# Supplementary note: residue replacements in a designed minibinder against ZapA

The target was the cell division protein ZapA from Peptococcaceae, which may be represented here by a single domain. ZapA associates with the division protein FtsZ in bacteria. All structures and outcomes below are computed predictions; none was measured in an experiment.

Target sequence: MPEEPNRVNIEIYGEEYILKGNESIEYMKKIAQHVNKMMKDISNRNFKLPLNKVAILAAINIADDYFKLMRKYEELTHENQELIEELTNPEPVKDNKKGVIK

Starting binder sequence: PSPKETPEQEMENTALSPLSILFKIIVVPTGSKEAQQEFKEAIREVYLKNGGSEEEYREALDTIINSDLELEPANAN

In silico complex, binder last:
């Protein structure tokens, strides 16, 4: 196993790049394919935008998806915690008997 | 099985890697500070529109900028 970071040739918006990182080759290709697809979709909807504009619009879409996913995760985590409390303490006692350790 | 690290951290890393690539695409060809600023403001606007805080934005931006991923043009020089 090489100690160097993994390297993969990728294509983004018609340009070739070398992506380096400590992630798997498969994962890094997946990231690059995602970016390339988003930029191509934006370019197809807009007349020949410059690279930096296409990249900005792609970033906006990806960030929006991330934030919505994060909010959904927070909601599910909160619901899970409440469910766990119900299973552990099905009915909260209004007047908890104080457990006094002798 | 070991306790899971924070899933928020995993989702952040997964979603922010494409943003790190996009940030470097803006920088690598020209190093344009104007394009960098536009990128930062666009991300900030998304965070605020979705109810995010300034702290959440700054944390994400720091992760994007300081990513371990490196991107080089295949045809450098």
């Amino acid at each position: 196993m090489p100690e160097e970071p993994n390297r993969v040739n990728i294509e983004i918006y018609g340009e070739e790049y070398i992506l380096k990182g400590n992630e798997s080759i498969e994962y890094m290709k997946k990231i690059a394919q995602h970016v390339n697809k988003m930029m191509k979709d934006i370019s197809n909807r807009n007349f020949k935008l410059p690279l930096n504009k296409v990249a900005i619009l792609a970033a906006i879409n990806i960030a929006d998806d991330y934030f919505k996913l994060m909010r959904k995760y927070e909601e599910l985590t909160h619901e899970n915690q409440e469910l766990i409390e119900e299973l552990t303490n099905p009915e909260p006692v209004k007047d908890n008997k104080k457990g006094v350790i002798k | 099985p070991s306790p899971k690290e924070t899933p928020e951290q995993e989702m952040e890393n997964t979603a922010l890697s494409p943003l790190s690539i996009l940030f470097k695409i803006i920088v690598v060809p020209t190093g344009s500070k104007e394009a960098q600023q536009e990128f930062k403001e666009a991300i900030r606007e998304v965070y605020l529109k979705n109810g995010g805080s300034e702290e959440e934005y700054r944390e994400a931006l720091d992760t994007i900028i300081n990513s371990d991923l490196e991107l080089e043009p295949a045809n450098a020089n």

The starting binder was a 77-residue minibinder with three helices and a short C-terminal strand. In the model, its helix 1 lay along the target's helices, with L19, L22 and I26 of the binder against a nonpolar patch that included A55, A58, A59 and I62 of the target. Helix 2 added F39, I43 and V46 beside the target's I56, A59 and I60, and E38 paired with the target's K53. The binder's strand ran along the target's strand residues Y17 to K20, joined by backbone hydrogen bonds from E70 and E72. One awkward spot was binder E8, which sat near the target's E74, a residue of like charge.

Each round below was built on the current lead, the best design up to that point.

## Round 1: L22→D and F39→Y

L22→D and F39→Y on the binder: predicted binding fell far below the current lead, so the starting design stayed in place. L22, in helix 1, had packed on the target's V35, M39, A55, A58 and A59; F39, in helix 2, had packed on I56 and A59. The model gave no reliable placement for either new residue. A likely reason is that D22 put a charge into a nonpolar pocket, though the pair was not separated.

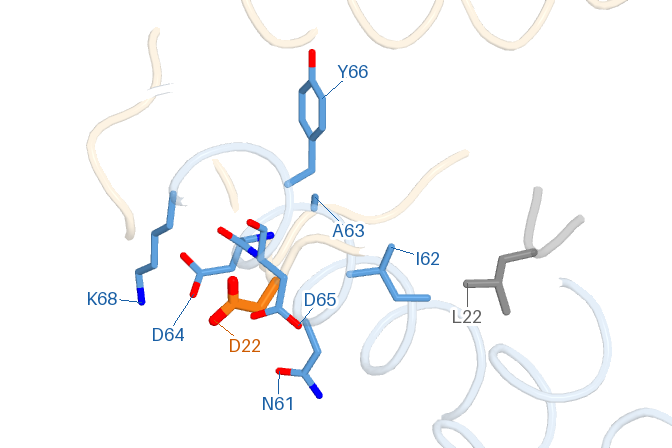
Close-up of L22→D, with the variant laid onto the earlier design's pose: old side chain gray, new one orange, and target residues including I62, A63 and Y66 blue. Here and below, any dashes link polar atoms that lie close in one sampled model; only those that persist from model to model count as bonds in the text.

## Round 2: G52→N and P73→S

The variant carrying G52→N and P73→S was predicted to be a badly impaired binder, and the lead did not change. N52, in a loop, gained packing on the target's F67, where G52 had made only slight contact. S73, in the strand, touched E16 and Y17 as lightly as P73 had. Elsewhere, binder E70 and E72 gained salt bridges with the target's K20 and R7, while E8 lost its packing on M70 and Y73, and M11 its packing on L69. These mixed changes do not account for so large a drop.

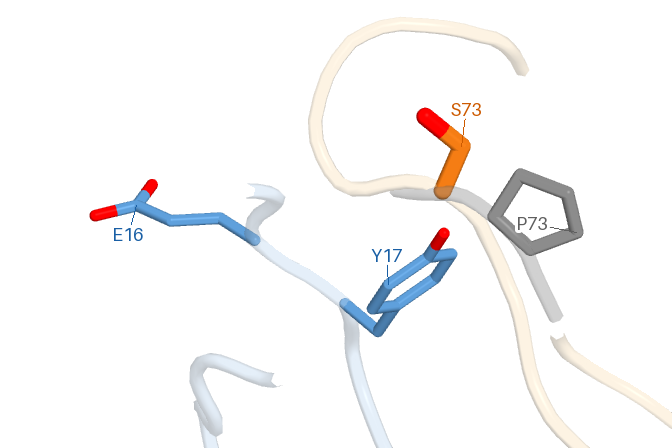
Close-up of P73→S beside the target's E16 and Y17.

## Round 3: L69→D and L71→I

With the current lead as the baseline, L69→D and L71→I together lowered predicted affinity for the target by a wide margin; the lead was kept. L69, in the loop before the strand, had packed on the target's L19. L71, in the strand, had packed on Y17 and L19. Neither replacement could be placed with confidence. The charge of D69 probably suited nonpolar L19 poorly, but the share owed to I71 is unknown.

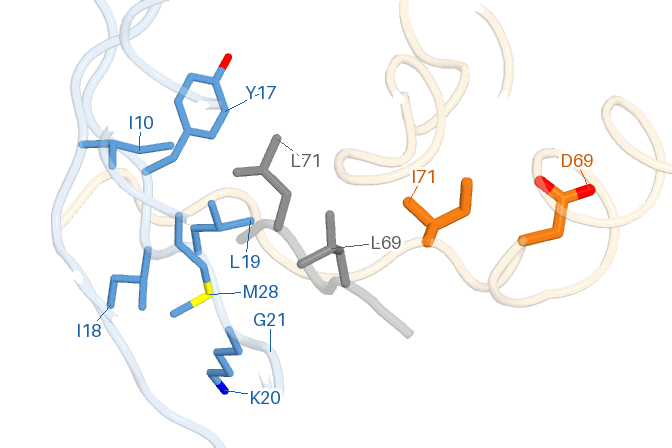
Close-up of L71→I and L69→D, with the variant laid onto the earlier design's pose, near the target's Y17, L19 and K20.

## Round 4: L19→Y and P73→H

L19→Y and P73→H on the binder: predicted binding was far down against the current lead, which remained the starting design. L19, in helix 1, had packed on the target's A59, I62 and A63, while P73 had only grazed E16 and Y17. The model settled on no dependable position for Y19 or H73. The bulkier, partly polar tyrosine may have fitted poorly among those small and nonpolar residues, but H73 changed at the same time.

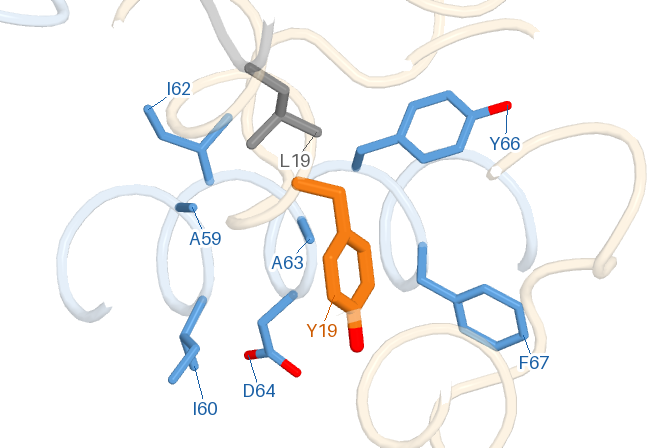
Close-up of L19→Y, with the variant laid onto the earlier design's pose, near the target's A59, I62 and A63.

## Round 5: E12→I

The E12→I variant was predicted to be an equivalent binder, and the lead was not replaced. E12, in helix 1, had packed on the target's Y66; I12 made only slight contact with it. Binder P7 also lost its packing on Y73, and E8 its packing on M70. The contacts alone would suggest some cost, so they do not explain the level result.

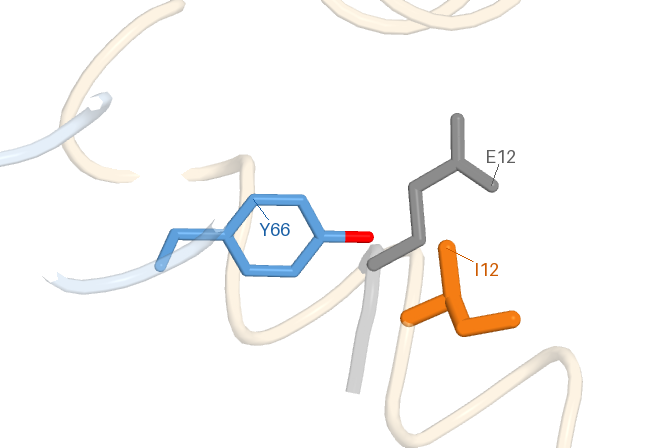
Close-up of E12→I beside the target's Y66.

## Round 6: E8→K and P29→E

Against the current lead, E8→K and P29→E together raised predicted affinity for the target, and the double variant became the new lead. In helix 1, K8 kept E8's packing on the target's M70 and Y73 and formed a salt bridge with E74, where E8 had faced a like charge. Farther along that helix, P29 had barely met L51; E29 packed on L51 and Y17 and hydrogen-bonded to Y17, despite lying near the like-charged E15. Binder E38 lost its packing on I56. The charge reversal at position 8 probably helped, but the two contributions were not separated.

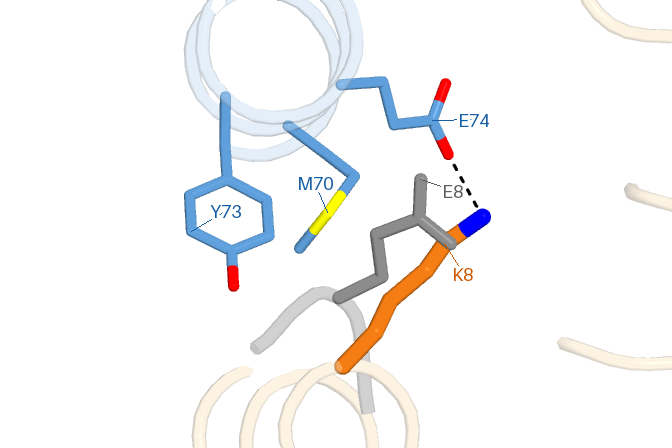
Close-up of E8→K near the target's M70, Y73 and E74.

## Round 7: T14→E

T14→E on the binder: predicted binding rose above the current lead, and the variant was carried forward. T14, in helix 1, had made only marginal contact with the target's Y27, whereas E14 packed on it. Binder D68 lost a hydrogen bond to N22. As the only replacement, T14→E accounts for the predicted gain, possibly because the longer side chain reached Y27 better.

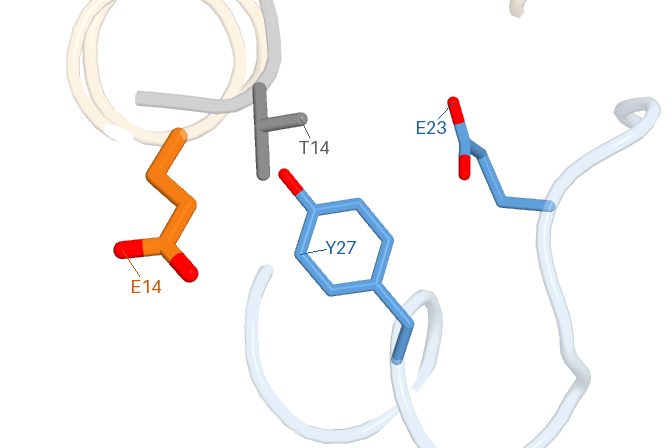
Close-up of T14→E near the target's E23 and Y27.

## Round 8: L22→M and L71→F

The L22→M and L71→F variant was predicted to be a much poorer binder, so the lead from round 7 stayed. M22 still packed on the target's V35, A58 and A59 and added I62, but lost M39 and A55. F71 kept Y17 and exchanged L19 for I12. Both replacements were nonpolar, so lost polarity match is not the issue; a change in side-chain shape and size may be, at either position or both.

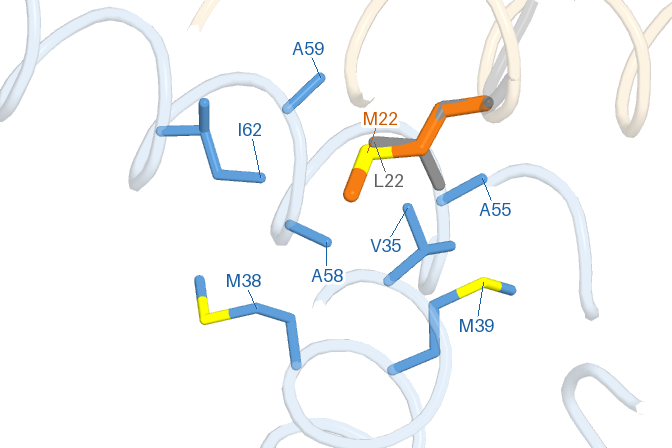
Close-up of L22→M among target residues including V35, M39, A55 and I62.

## Round 9: I25→M and E29→M

Relative to the current lead, I25→M and E29→M together lowered predicted affinity for the target, and the lead was retained. M25, in helix 1, kept I25's packing on the target's I12 and L51 and added Y17 and M39. M29 still packed on Y17 and L51 but lost E29's hydrogen bond to Y17, along with its like-charge proximity to E15. Binder D68 regained its bond to N22. Loss of the polar group at position 29 may have contributed, though M25 could also have mattered.

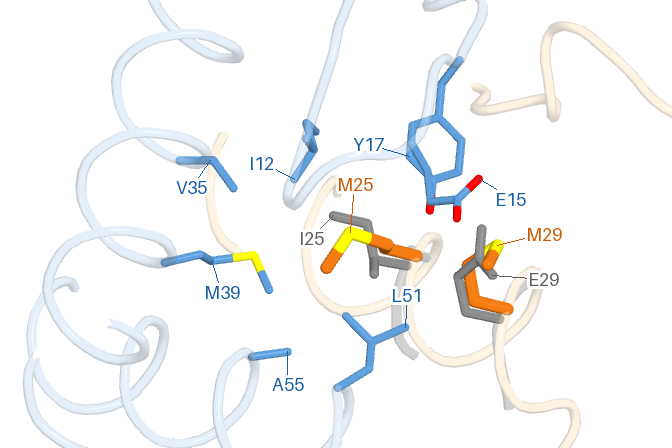
Close-up of I25→M and E29→M near target residues including I12, Y17, M39 and L51.

## Round 10: E72→Q and P73→V

E72→Q and P73→V on the binder: predicted binding was flat against the current lead, which stayed unchanged. In the strand, Q72 kept the backbone hydrogen bonding with the target's I18 but, having no charge, lost the salt bridge with K20. V73 packed on Y17, which P73 had only brushed, and binder D68 again bonded to N22. The gains may have offset the lost charge pair.

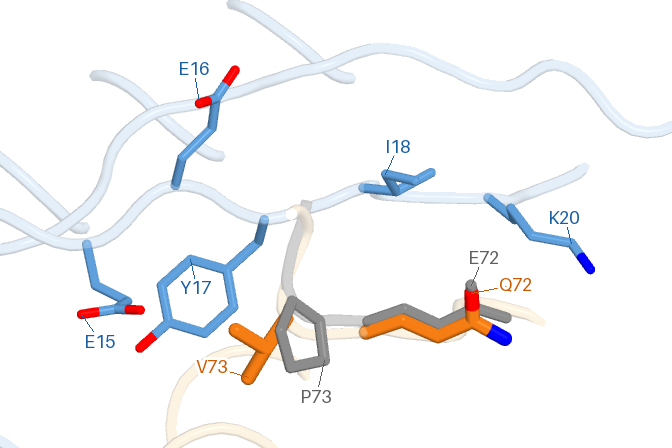
Close-up of E72→Q and P73→V near the target's E16, Y17, I18 and K20.

## Round 11: P18→K and P73→L

The variant with P18→K and P73→L was predicted to be an improved binder and became the new lead. K18, in helix 1, kept P18's packing on the target's I31, H34 and I62, added V35 and hydrogen-bonded to H34. L73, in the strand, packed on Y17. Binder E14 gained a salt bridge with K30 and D68 a hydrogen bond to N22, while S17 lost its packing on I31. The added polar and nonpolar contacts offer a plausible reason, but credit cannot be divided between the replacements.

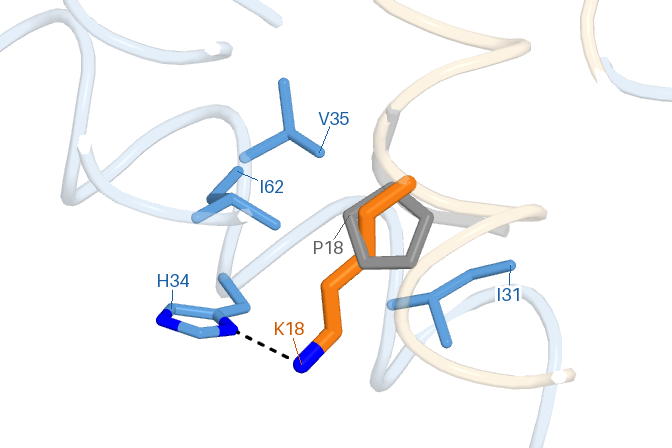
Close-up of P18→K near the target's I31, H34, V35 and I62.

## Round 12: N13→I and L71→Y

Measured against the current lead, N13→I and L71→Y together lowered predicted affinity for the target, so the round 11 design remained in place. N13, in helix 1, had made slight contact with the target's Y27; I13 made none that held. Y71 kept L71's packing on L19 but lost Y17. Binder M11 also lost M70, and D68 its bond to N22. The larger, partly polar side chain at position 71 may have fitted the strand contact less well, but N13→I was not tested separately.

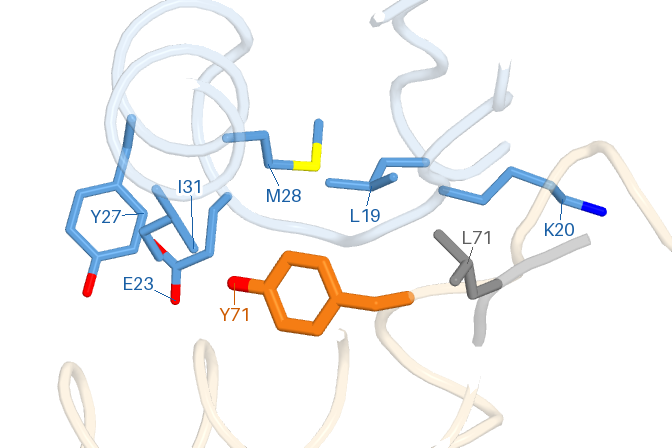
Close-up of L71→Y, with the old binder laid onto the new pose, near target residues including L19, K20 and Y27.

## Round 13: K8→R

K8→R on the binder: predicted binding was level with the current lead, and K8 was kept. R8 still packed on the target's M70 but lost the packing on Y73 and the salt bridge with E74. Both side chains are positively charged, which may be why the model saw little difference near E74 even without a defined pair.

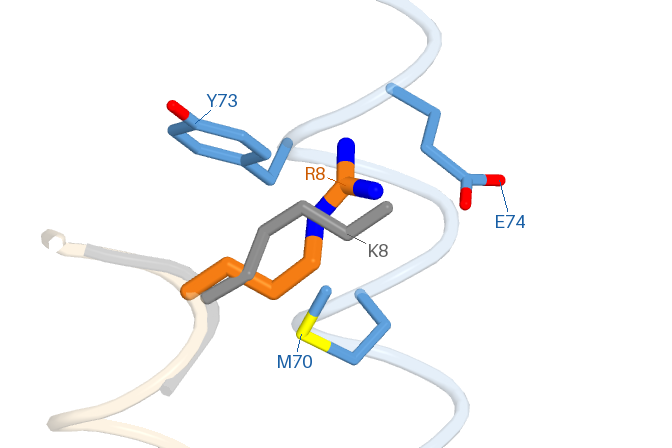
Close-up of K8→R near the target's M70, Y73 and E74.

## Round 14: V46→W

The V46→W variant was predicted to be an equivalent binder, leaving the lead as it was. W46, in helix 2, kept V46's packing on the target's I60, A63, D64 and F67 and added a hydrogen bond to D64. Binder E38 gained contacts with N52 and K53, but A42, I43 and Y47 lost packing on I60, A59 and F67 respectively. Gains from the larger aromatic ring were perhaps cancelled by losses around it.

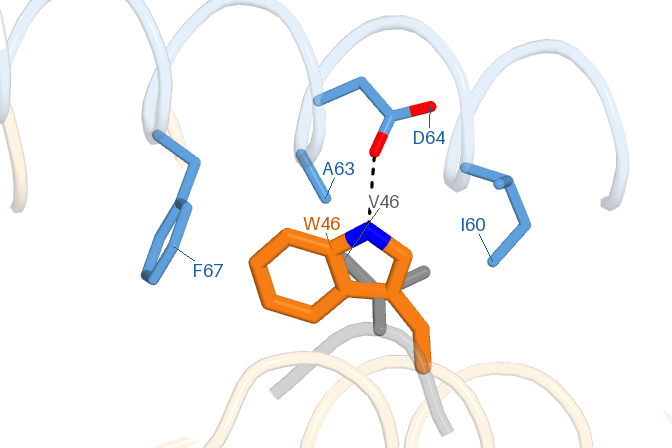
Close-up of V46→W near the target's I60, A63, D64 and F67.

## Round 15: V46→T and K49→H

Set against the current lead, V46→T and K49→H together kept predicted affinity for the target at baseline, and neither was carried forward. T46 retained packing on the target's A63 and D64 but lost I60 and F67. H49, also in helix 2, lost K49's salt bridge with D64 and found no lasting contact. Binder K8 lost its packing on Y73. The contacts point to a weaker interface and so leave the flat result unexplained.

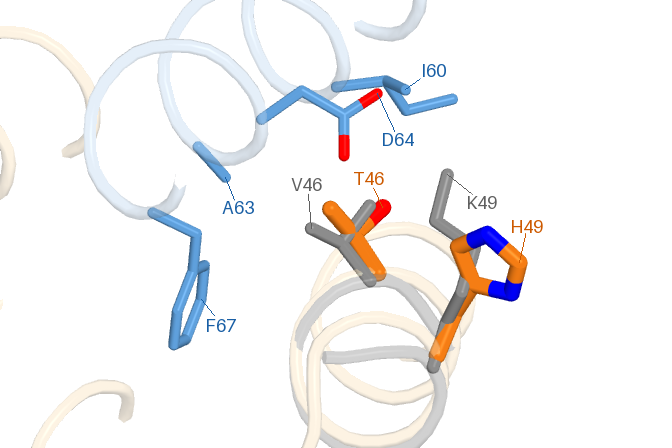
Close-up of V46→T and K49→H near the target's I60, A63, D64 and F67.

## Round 16: A74→L

A74→L on the binder: predicted binding was unchanged from the current lead, which kept its place. Near the C-terminus, L74 preserved the backbone hydrogen bonding with the target's E16 and the packing on E16 and Y17, and added I18. The extra nonpolar contact was perhaps too marginal to matter.

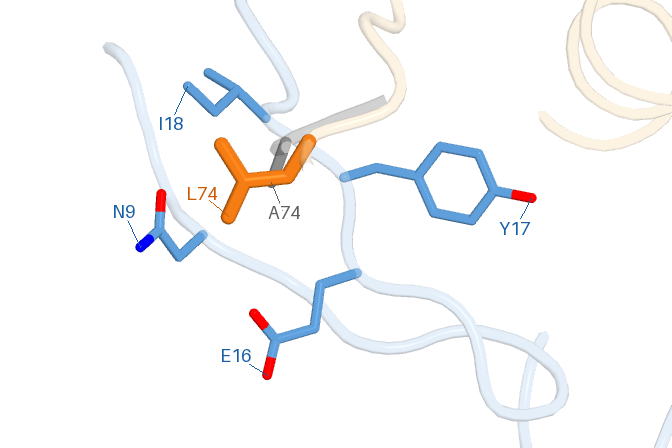
Close-up of A74→L near the target's N9, E16, Y17 and I18.

## Round 17: V46→L

The V46→L variant was again predicted to be an equivalent binder, and V46 was retained. L46 packed only on the target's I60, losing A63, D64 and F67. Binder K49 and N50 also lost their polar contacts with D64. These losses do not explain why the prediction held steady.

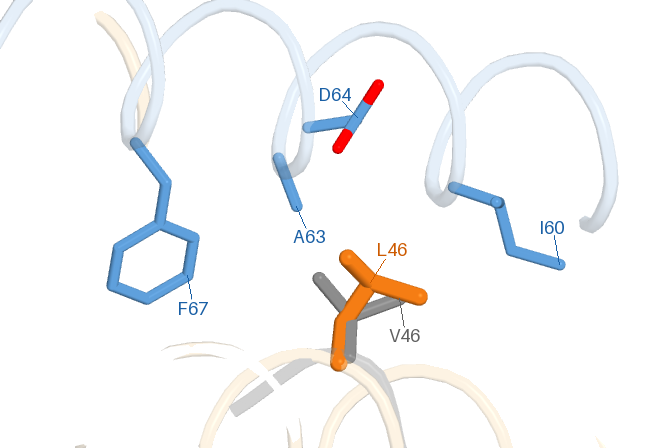
Close-up of V46→L near the target's I60, A63, D64 and F67.

## Final design

The best design overall was the round 11 lead, carrying E8→K, T14→E, P18→K, P29→E and P73→L. It was predicted to bind far better than the starting design, with a confidently modelled interface.

Final binder sequence: PSPKETPKQEMENEALSKLSILFKIIVVETGSKEAQQEFKEAIREVYLKNGGSEEEYREALDTIINSDLELELANAN

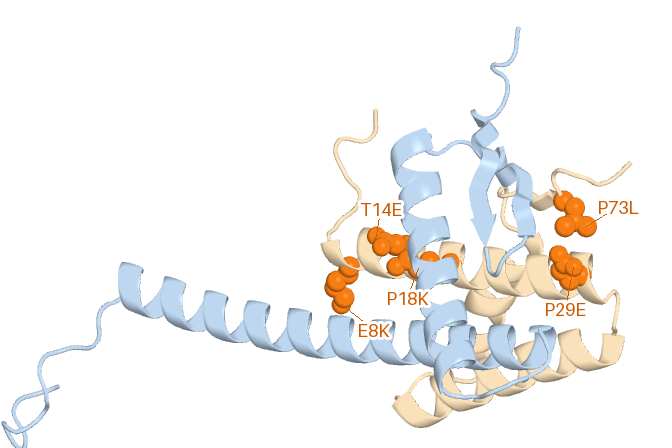
The whole final complex, with the target pale blue, the binder pale orange, and side chains that differ from the start shown as orange spheres.

## What this target wants from a binder

The predictions favor a nonpolar core on helix 1. Leucine at binder positions 19 and 22 suits the target's A55, A58, A59 and I62 region; every variant that altered either position fell far behind, although each carried a second replacement. Leucine is also the safest choice at 69 and 71, facing the target's L19 and Y17. Isoleucine, phenylalanine and tyrosine at 71 all appeared in losing pairs, so the evidence there is consistent but not isolated.

Around this core, the predictions favor side chains matched to their neighbors. A positive charge at position 8 suits the target's E74, and lysine or arginine served equally well. Glutamate at 14, near Y27 and K30, has the clearest support because it was tested alone. Glutamate at 29, near Y17, and lysine at 18, near H34, are promising, but each arrived with a partner. At 73, leucine appeared in a winning pair and valine in a neutral one, while serine and histidine appeared in losing pairs; a nonpolar residue against Y17 is therefore a reasonable but unproven choice.

Other positions look tolerant. Position 46 accepted tryptophan, leucine and, alongside K49→H, threonine without a predicted change; 12 and 74 each accepted a nonpolar replacement. Effort is better spent elsewhere. The main things to avoid are charge in the nonpolar core, reshaping of its leucines, and a negative charge at position 8 facing E74.